# Editing a minibinder against a Marivivens GFA family protein

The target is a GFA family protein from Marivivens, of which the sequence shown may be a single domain. The site is built mostly from loops, with smaller parts from strands and a helix. All structures and changes in binding described here are computed, and none is measured.

Target sequence: MSRKSELPLYTGGCQCGAVRFRTSQLLDNAHVCFCRMCQRASGGMAMGWVGVANPALTWTKGLPNTFSSSEGVGRGFCKECGTTLYFSRASRSYQFLALAAFDDPHDIEIRFTWGNESKLDQLAQCAEVPAHNSIEDTASFERARLTNKQFKIKH

Starting binder, 89 residues: MSEEEREEARLRRQVRIELRLLSLDDAVEIAFFMIRLLDGIKPSEREKYAELREAIREVLEEGKENGEAIEETVDRLVEVYRKQRAALQ

Co-folded model of the target and the binder:
């Protein structure tokens, strides 16, 4: 055998840990969407997505709640902490998982962007304004580190 | 490995997943999107979009109907990618 038969394992979930998932296979369609619906759904300027075939996806803890945003379209989220988790269409055999919900999102290569006609001009401003690191306000940084309700990824 | 070889390896790996796990319609659309993105088909070439999608559908559908081994179908799809890439050169 030219390689071990073990498949990569991708895991993720919501901020609070009430909803968790895993998959051994990703579709090669990871992207960042700038459309208005993704902006509103996340409350952010963009939303990262990656496709996962329905048979390859397992919810290992809890289940997302779903908002029916239009006929045949569902947007999944954690009811406890609000994390956006998926976008799906009933007519499709796969769904998009929120890229930032993966425990190690750096493993996922972005292939394209979508919805660029709605991209906020403020994104370009990010390169022109002062950049600060969170540690620069040490008291606030340490308070958040000690008291946050974020799920801790086990090694 | 060249960028082209790397992208072919990605296409081969993902099409195997798509053929096993997705409906034919979804497999066609995702394969089309991957091949279009790799080759950079411009909006002004919309007729090529329709021809490319049909070429992909024919490969995937014929493979399923004939009980073809997945690797044979993947090889034929990579040939569609190579022809598309050559046409853009």
């Amino acid at each position: 055998m030219s390689r071990k038969s073990e498949l990569p394992l991708y895991t993720g979930g919501c901020q609070c840990g009430a909803v968790r998932f895993r998959t051994s296979q990703l579709l090669d369609n990871a992207h960042v969407c700038f459309c208005r619906m993704c902006q509103r759904a996340s409350g952010g300027m963009a939303m990262g997505w990656v496709g996962v075939a329905n048979p390859a996806l397992t919810w290992t803890k809890g289940l997302p709640n779903t908002f029916s945003s239009s006929e045949g379209v569902g947007r999944g989220f954690c009811k406890e902490c609000g994390t956006t988790l998926y976008f799906s269409r009933a007519s499709r055999s796969y769904q998009f998982l929120a890229l930032a919900a993966f425990d190690d999102p750096h493993d996922i290569e972005i292939r394209f962007t979508w919805g660029n006609e709605s991209k906020l001009d403020q994104l370009a401003q990010c390169a022109e304004v002062p950049a600060h690191n969170s540690i620069e306000d040490t008291a606030s940084f340490e308070r958040a580190r000690l008291t946050n309700k974020q799920f801790k990824i086990k090694h | 490995m060249s960028e082209e070889e790397r992208e072919e390896a990605r296409l081969r790996r993902q099409v195997r997943i798509e053929l096993r796990l997705l409906s034919l319609d979804d497999a066609v659309e995702i394969a089309f999107f991957m091949i279009r993105l790799l080759d950079g088909i411009k909006p002004s070439e919309r007729e090529k979009y329709a021809e490319l999608r049909e070429a992909i559908r024919e490969v995937l559908e014929e493979g399923k109907e004939n009980g073809e081994a997945i690797e044979e179908t993947v090889d034929r799809l990579v040939e569609v990618y190579r022809k598309q890439r050559a046409a853009l050169q």

The site includes the target's Gln25 to Asn29 loop, Ala53, Ser91 to Tyr94, Arg111 and Phe112. The binder meets it with helix 1, helix 2 and the loop between them. Each candidate is made from and compared with the parent, the best design so far.

## Asp26Ser + Leu37Phe

This pair is computed to be unfavorable. In the parent's helix 2, Asp26 hydrogen-bonds to target Ser93 and lies against Arg92 and Tyr94, while binder Leu37 rests on target Phe112. The candidate has no reliable placement on the target. Serine may be too short to replace the carboxylate, or phenylalanine too bulky for its position.

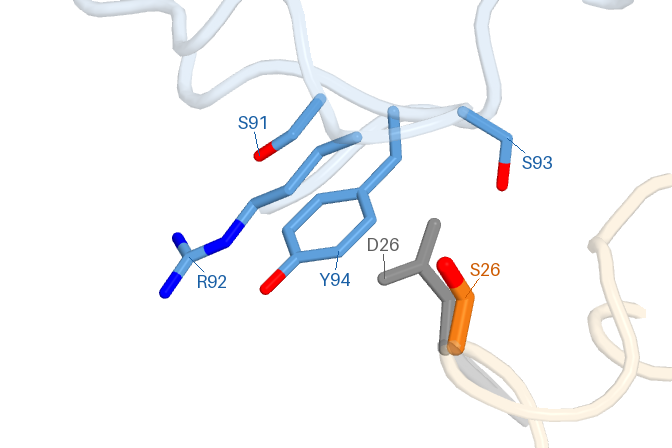
Asp26Ser overlaid on the parent's pose near target Ser91 to Tyr94, with the old side chain gray, the new one orange and target residues blue. Dashes in these pictures mark polar contacts in a single prediction; the text counts only contacts that most of the models share.

## Arg10Ile + Leu22Ser + Ser23Asp + Phe33Leu

Predicted affinity falls sharply, and the docking becomes uncertain. The parent's Arg10, in helix 1, forms salt bridges with target Asp28 and Glu109. Its loop residue Leu22 covers target Ala53 and Tyr94, and its Ser23 backbone bonds to target Ser93. In helix 2, its Phe33 meets target Phe112 and Trp114. With all these positions altered, the cause cannot be isolated.

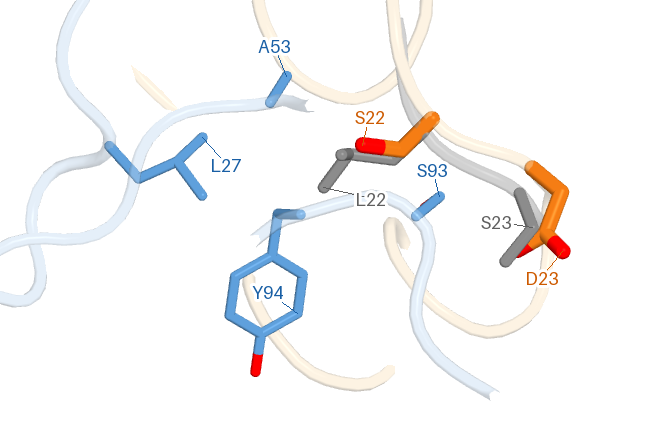
Leu22Ser and Ser23Asp overlaid on the parent's pose near target Leu27, Ala53, Ser93 and Tyr94.

## Gln14Glu + Ser23Tyr

The candidate is far inferior by the score and lacks a dependable pose. Binder Gln14, in helix 1, hydrogen-bonds to the backbone of target Leu26 and Asp28. Glutamate loses the amide's hydrogen-bond donor and brings negative charge toward Asp28. Tyrosine may also crowd the binder loop where it meets target Ser93.

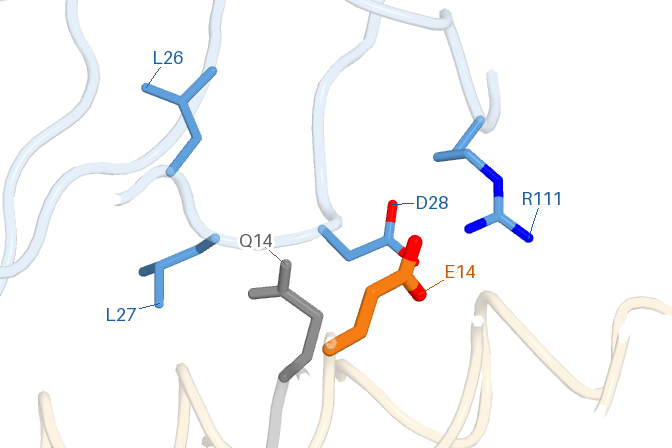
Gln14Glu overlaid on the parent's pose near target Leu26, Leu27, Asp28 and Arg111.

## Glu7Asp + Leu22Asn

These edits are computed to be strongly unfavorable, and no trustworthy complex emerges. Aspartate shortens the helix 1 side chain that pairs with target Arg111. Asparagine puts a polar amide where binder Leu22 covers target Ala53 and Tyr94, plausibly a poor match for those largely nonpolar surfaces.

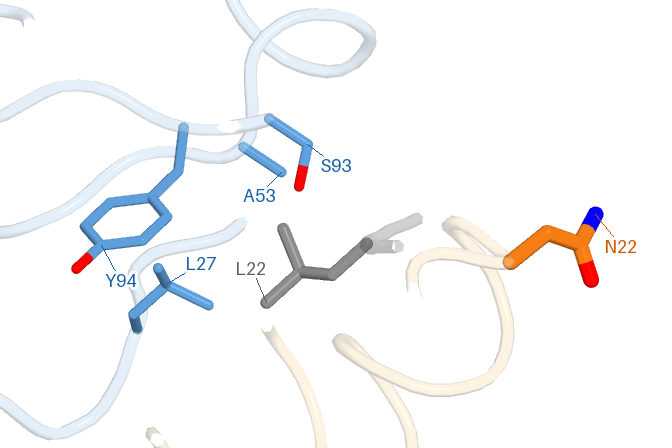
Leu22Asn overlaid on the parent's pose near target Leu27, Ala53, Ser93 and Tyr94.

## Met34Ser + Ile56Val

Predicted affinity rises, and this candidate becomes the parent. In binder helix 2, Met34 simply lies against target Asp28, whereas Ser34 hydrogen-bonds to it. A hydroxyl probably suits the carboxylate better, although the helix 3 edit at position 56, which makes no lasting target contact, may contribute. Target Leu27 also gains contact with binder Ile30 and loses it with Gln14.

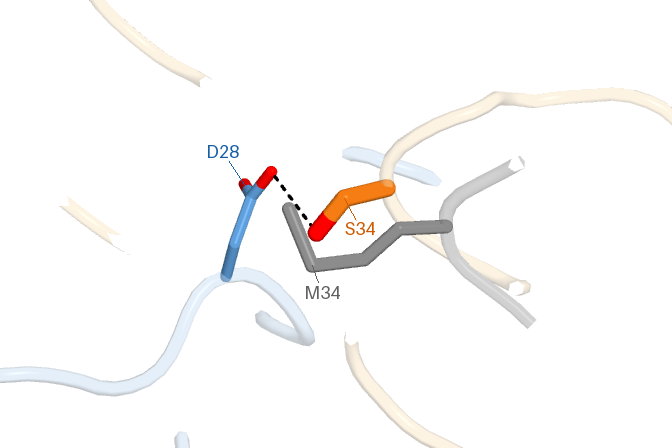
Met34Ser beside target Asp28.

## Arg10Lys + Arg20Leu

By the score, this pair is much inferior, and its binding mode is unresolved. The parent's Arg10 pairs with target Glu109 and lies against Arg111 despite their like charges. Lysine keeps the charge but lacks the flat guanidinium group, which may matter here. Binder Arg20, also in helix 1, has no persistent target contact to lose.

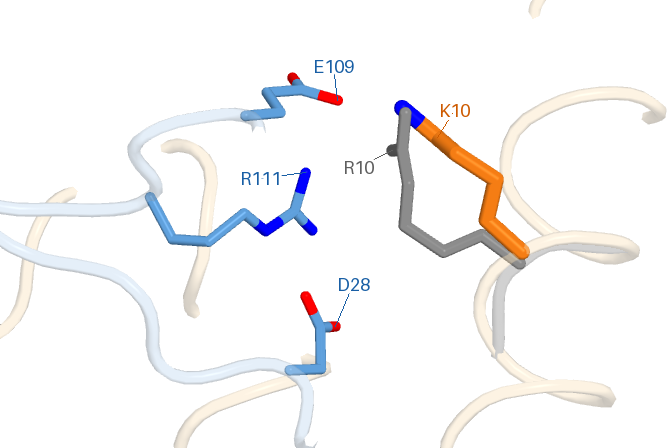
Arg10Lys overlaid on the parent's pose near target Asp28, Glu109 and Arg111.

## Ile17His + Arg36Met

Predicted affinity falls. His17 in binder helix 1 still touches target Gln25, as isoleucine does, and neither residue at position 36 in helix 2 engages the target steadily. However, binder Glu7 loses its salt bridge to target Arg111, and binder Ile30 leaves target Leu27, suggesting a shift in how the helices sit.

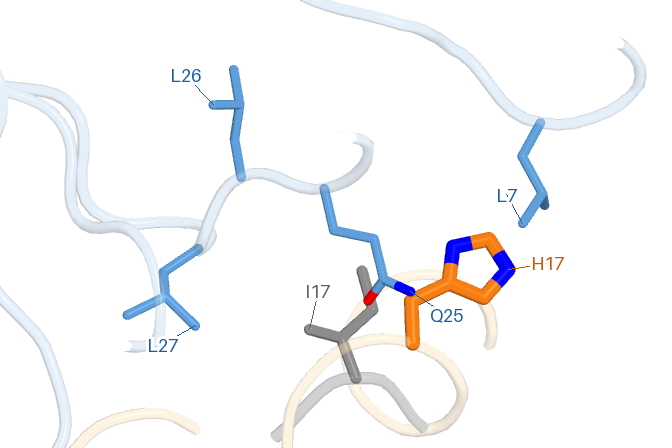
Ile17His near target Leu7, Gln25, Leu26 and Leu27.

## Arg10Asn + Ser23Asn

The combination is computed to be unfavorable. Binder Asn23 preserves the backbone hydrogen bond to target Ser93, but the short, neutral Asn10 retains none of arginine's contacts with target Glu109 and Arg111. Binder Glu7 also loses its salt bridge to Arg111, so a looser start to helix 1 is a plausible explanation.

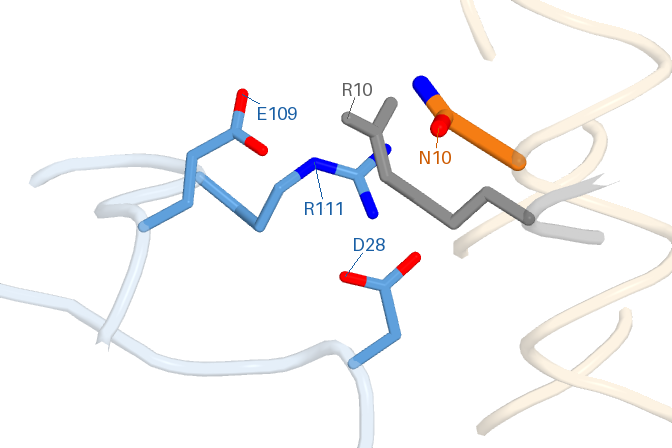
Arg10Asn near target Asp28, Glu109 and Arg111.

## Glu7Lys + Gln14Asp

Predicted affinity falls steeply, with no reliable docking. Binder Lys7 replaces the acidic partner of target Arg111 with a like charge. Binder Asp14 is shorter than glutamine, cannot donate a side-chain hydrogen bond to the target backbone, and puts an acid near target Asp28. Either edit could disturb helix 1.

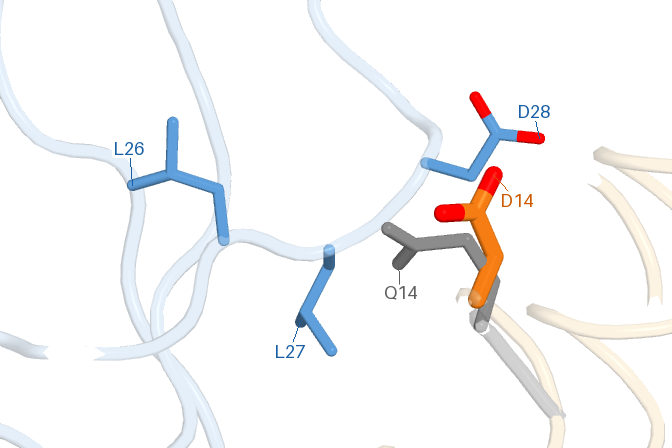
Gln14Asp overlaid on the parent's pose near target Leu26, Leu27 and Asp28.

## Ile17Val + Leu22Met

This candidate is far inferior by the score, and its placement is uncertain. Valine trims the side chain resting on target Gln25. Methionine replaces the branched leucine that nestles among target Leu27, Ala53, Ser93 and Tyr94. Both edits remain nonpolar, so shape appears to matter in at least one of these positions.

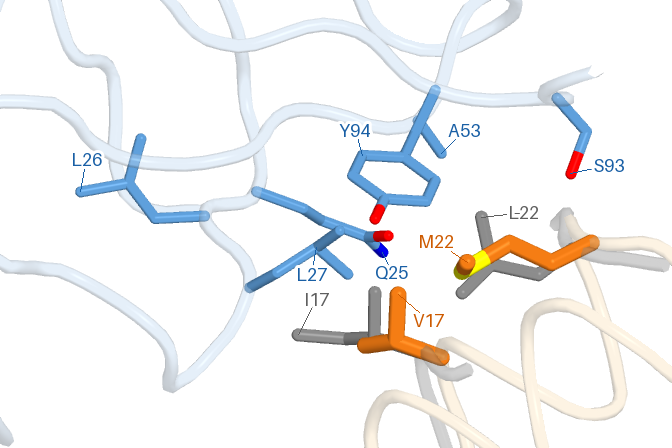
Leu22Met and Ile17Val near target Gln25, Leu26, Leu27, Ala53, Ser93 and Tyr94.

## Glu18Lys + Ile30Thr

The pair is computed to be favorable and is carried forward. In binder helix 1, Glu18 only grazes target Leu27 and Asp28, whereas Lys18 forms a salt bridge with Asp28. Turning a like charge into an opposite one is a likely source of the gain, though it is not tested alone. In helix 2, Thr30 keeps isoleucine's contact with target Tyr94 but gives up Leu27, which binder Gln14 touches again.

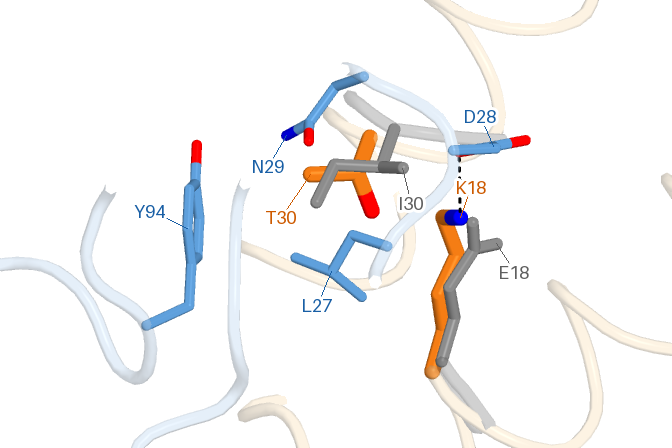
Ile30Thr and Glu18Lys near target Leu27, Asp28, Asn29 and Tyr94.

## Glu7Phe + Lys18Arg

The score rates this candidate inferior. Binder Arg18 keeps the salt bridge to target Asp28. Binder Glu7 no longer contacts the target consistently in this parent, and neither does Phe7. The contacts leave the decline unexplained.

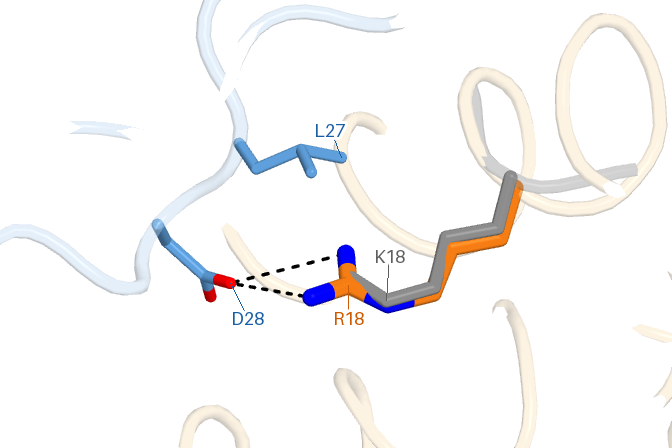
Lys18Arg beside target Leu27 and Asp28.

## Ile17Leu + Asp26Tyr

These edits are computed to be highly unfavorable and yield no dependable pose. Leucine changes the branching of the side chain against target Gln25. Tyrosine puts a large ring where binder Asp26 bonds to both the backbone and side chain of target Ser93. As with Asp26Ser, losing the carboxylate may be costly, but a second edit again clouds the inference.

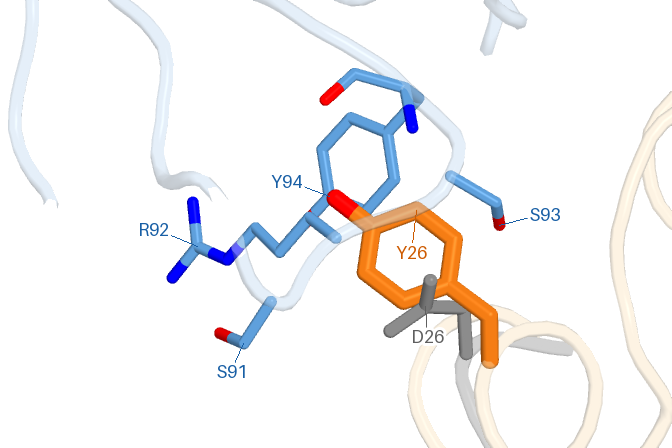
Asp26Tyr overlaid on the parent's pose near target Ser91 to Tyr94.

## Val15Leu + Arg20Glu + Asp39Leu + Lys42Ser

Predicted affinity rises, making this the new parent. The edits lie in helix 1 (15 and 20), helix 2 (39) and a loop (42), and none holds a steady target contact before or after. Binder Arg10 loses its salt bridge to target Glu109 but also its like-charge approach to Arg111, and binder Leu21 leaves target Gln25. The contacts offer no clear explanation, and the effect may act through the binder's own fold.

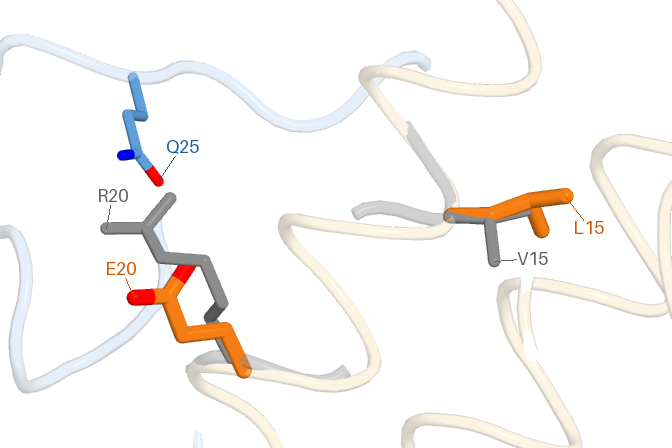
Arg20Glu and Val15Leu shown with target Gln25.

## Leu22Gln + Phe33Ala

The candidate is much inferior by the score and cannot be placed with confidence. Glutamine makes the loop position against target Ala53, Ser93 and Tyr94 polar, while alanine removes the ring that meets target Phe112. Both edits probably sacrifice nonpolar packing.

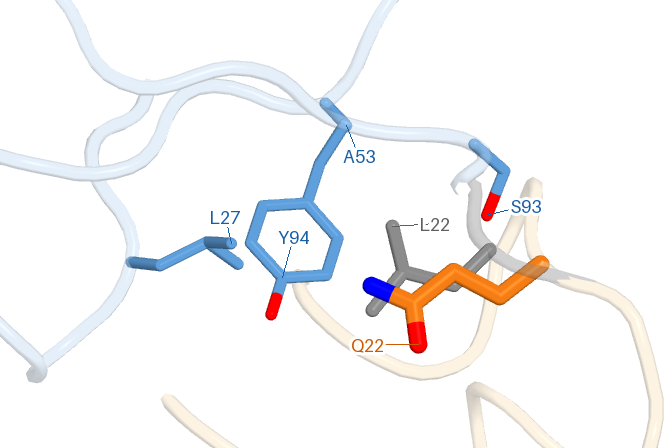
Leu22Gln overlaid on the parent's pose near target Leu27, Ala53, Ser93 and Tyr94.

## Ile17Asn + Arg36Met

Predicted affinity falls markedly. Binder Asn17 trades packing on target Gln25 for a backbone hydrogen bond, and position 36 still has no lasting contact. Binder Lys18 gains contacts with target Leu26, and binder Leu21 with target Pro55, but binder Gln14 loses both backbone hydrogen bonds and its contact with target Leu27. The new contacts seem a poor exchange. Arg36Met accompanies Ile17His too, so its share remains unknown.

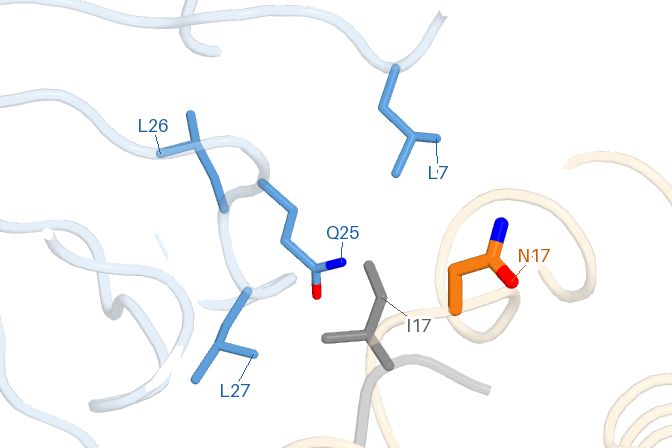
Ile17Asn near target Leu7, Gln25, Leu26 and Leu27.

## Leu22Ser + Leu37Ala

This pair is computed to be very unfavorable, leaving the pose in doubt. The parent's Leu37 only brushes target Phe112, whereas its Leu22 lies against target Ala53, Ser93 and Tyr94. Shrinking the latter to a small polar residue is the likelier cause, consistent with the other candidates that replace it.

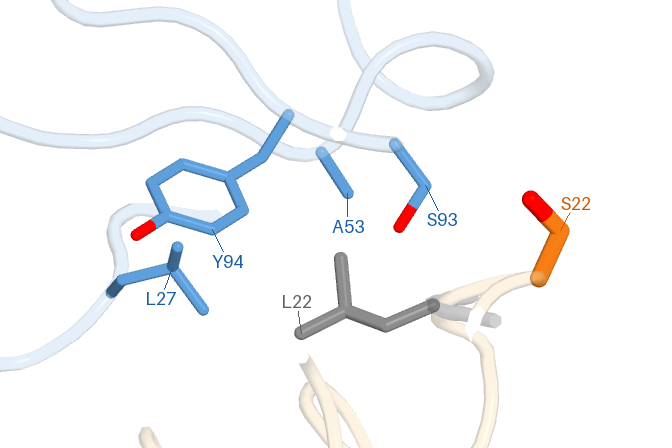
Leu22Ser overlaid on the parent's pose near target Leu27, Ala53, Ser93 and Tyr94.

## Phe33Leu + Leu38Asp

The candidate is superior by the score, and both edits are kept. In binder helix 2, Leu33 preserves the contact with target Phe112. Binder Leu38 scarcely reaches target Arg111, but Asp38 forms a salt bridge with it, a plausible though not isolated source of the gain. Binder Leu37 also comes against Arg111, and binder Leu22 against target Leu27. Phe33Leu is thus tolerated here, unlike the combination in which it first appears.

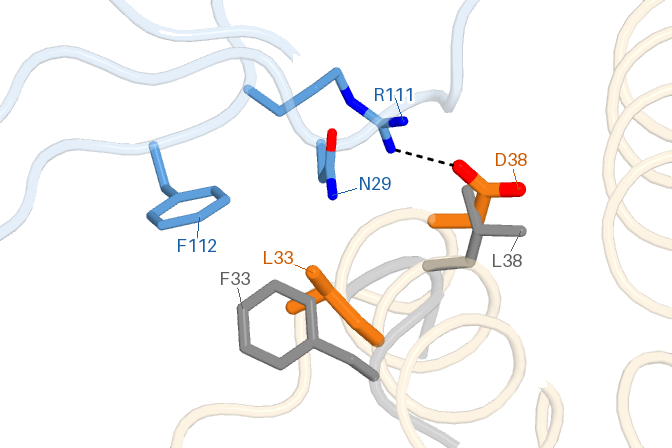
Phe33Leu and Leu38Asp near target Asn29, Arg111 and Phe112.

## The final design and what the target wants

That candidate is the best overall, with a confidently modelled interface and predicted binding far better than at the start. It carries Val15Leu + Glu18Lys + Arg20Glu + Ile30Thr + Phe33Leu + Met34Ser + Leu38Asp + Asp39Leu + Lys42Ser + Ile56Val.

Final sequence: MSEEEREEARLRRQLRIKLELLSLDDAVETAFLSIRLDLGISPSEREKYAELREAVREVLEEGKENGEAIEETVDRLVEVYRKQRAALQ

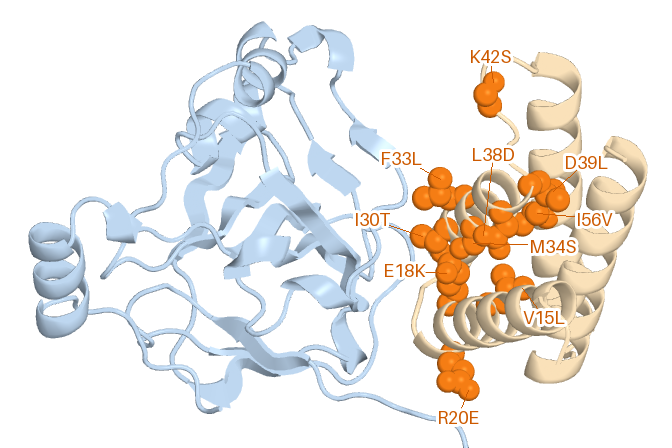
The final complex, with the target pale blue, the binder pale orange and side chains that differ from the start as orange spheres.

Because every candidate combines edits, the preferences at single positions are inferences. Along the target's Gln25 to Asp28 stretch, the predictions favor a neutral amide at binder position 14 to bond with the backbone, and isoleucine at 17 against Gln25. They favor complementary partners for the charged target residues: binder Lys18 and the Ser34 hydroxyl for Asp28, and binder Asp38 for Arg111.

Around target Ala53, Ser93 and Tyr94, they favor binder Leu21 and Leu22 for packing, Ser23 and Asp26 for hydrogen bonds to Ser93, and Thr30 against Tyr94. Target Phe112 takes nonpolar partners at binder positions 33 and 37, where leucines suffice.

The predictions argue against acids at binder position 14, against replacing Ile17 or Asp26, and most consistently against replacing Leu22, whether with a polar residue or with methionine.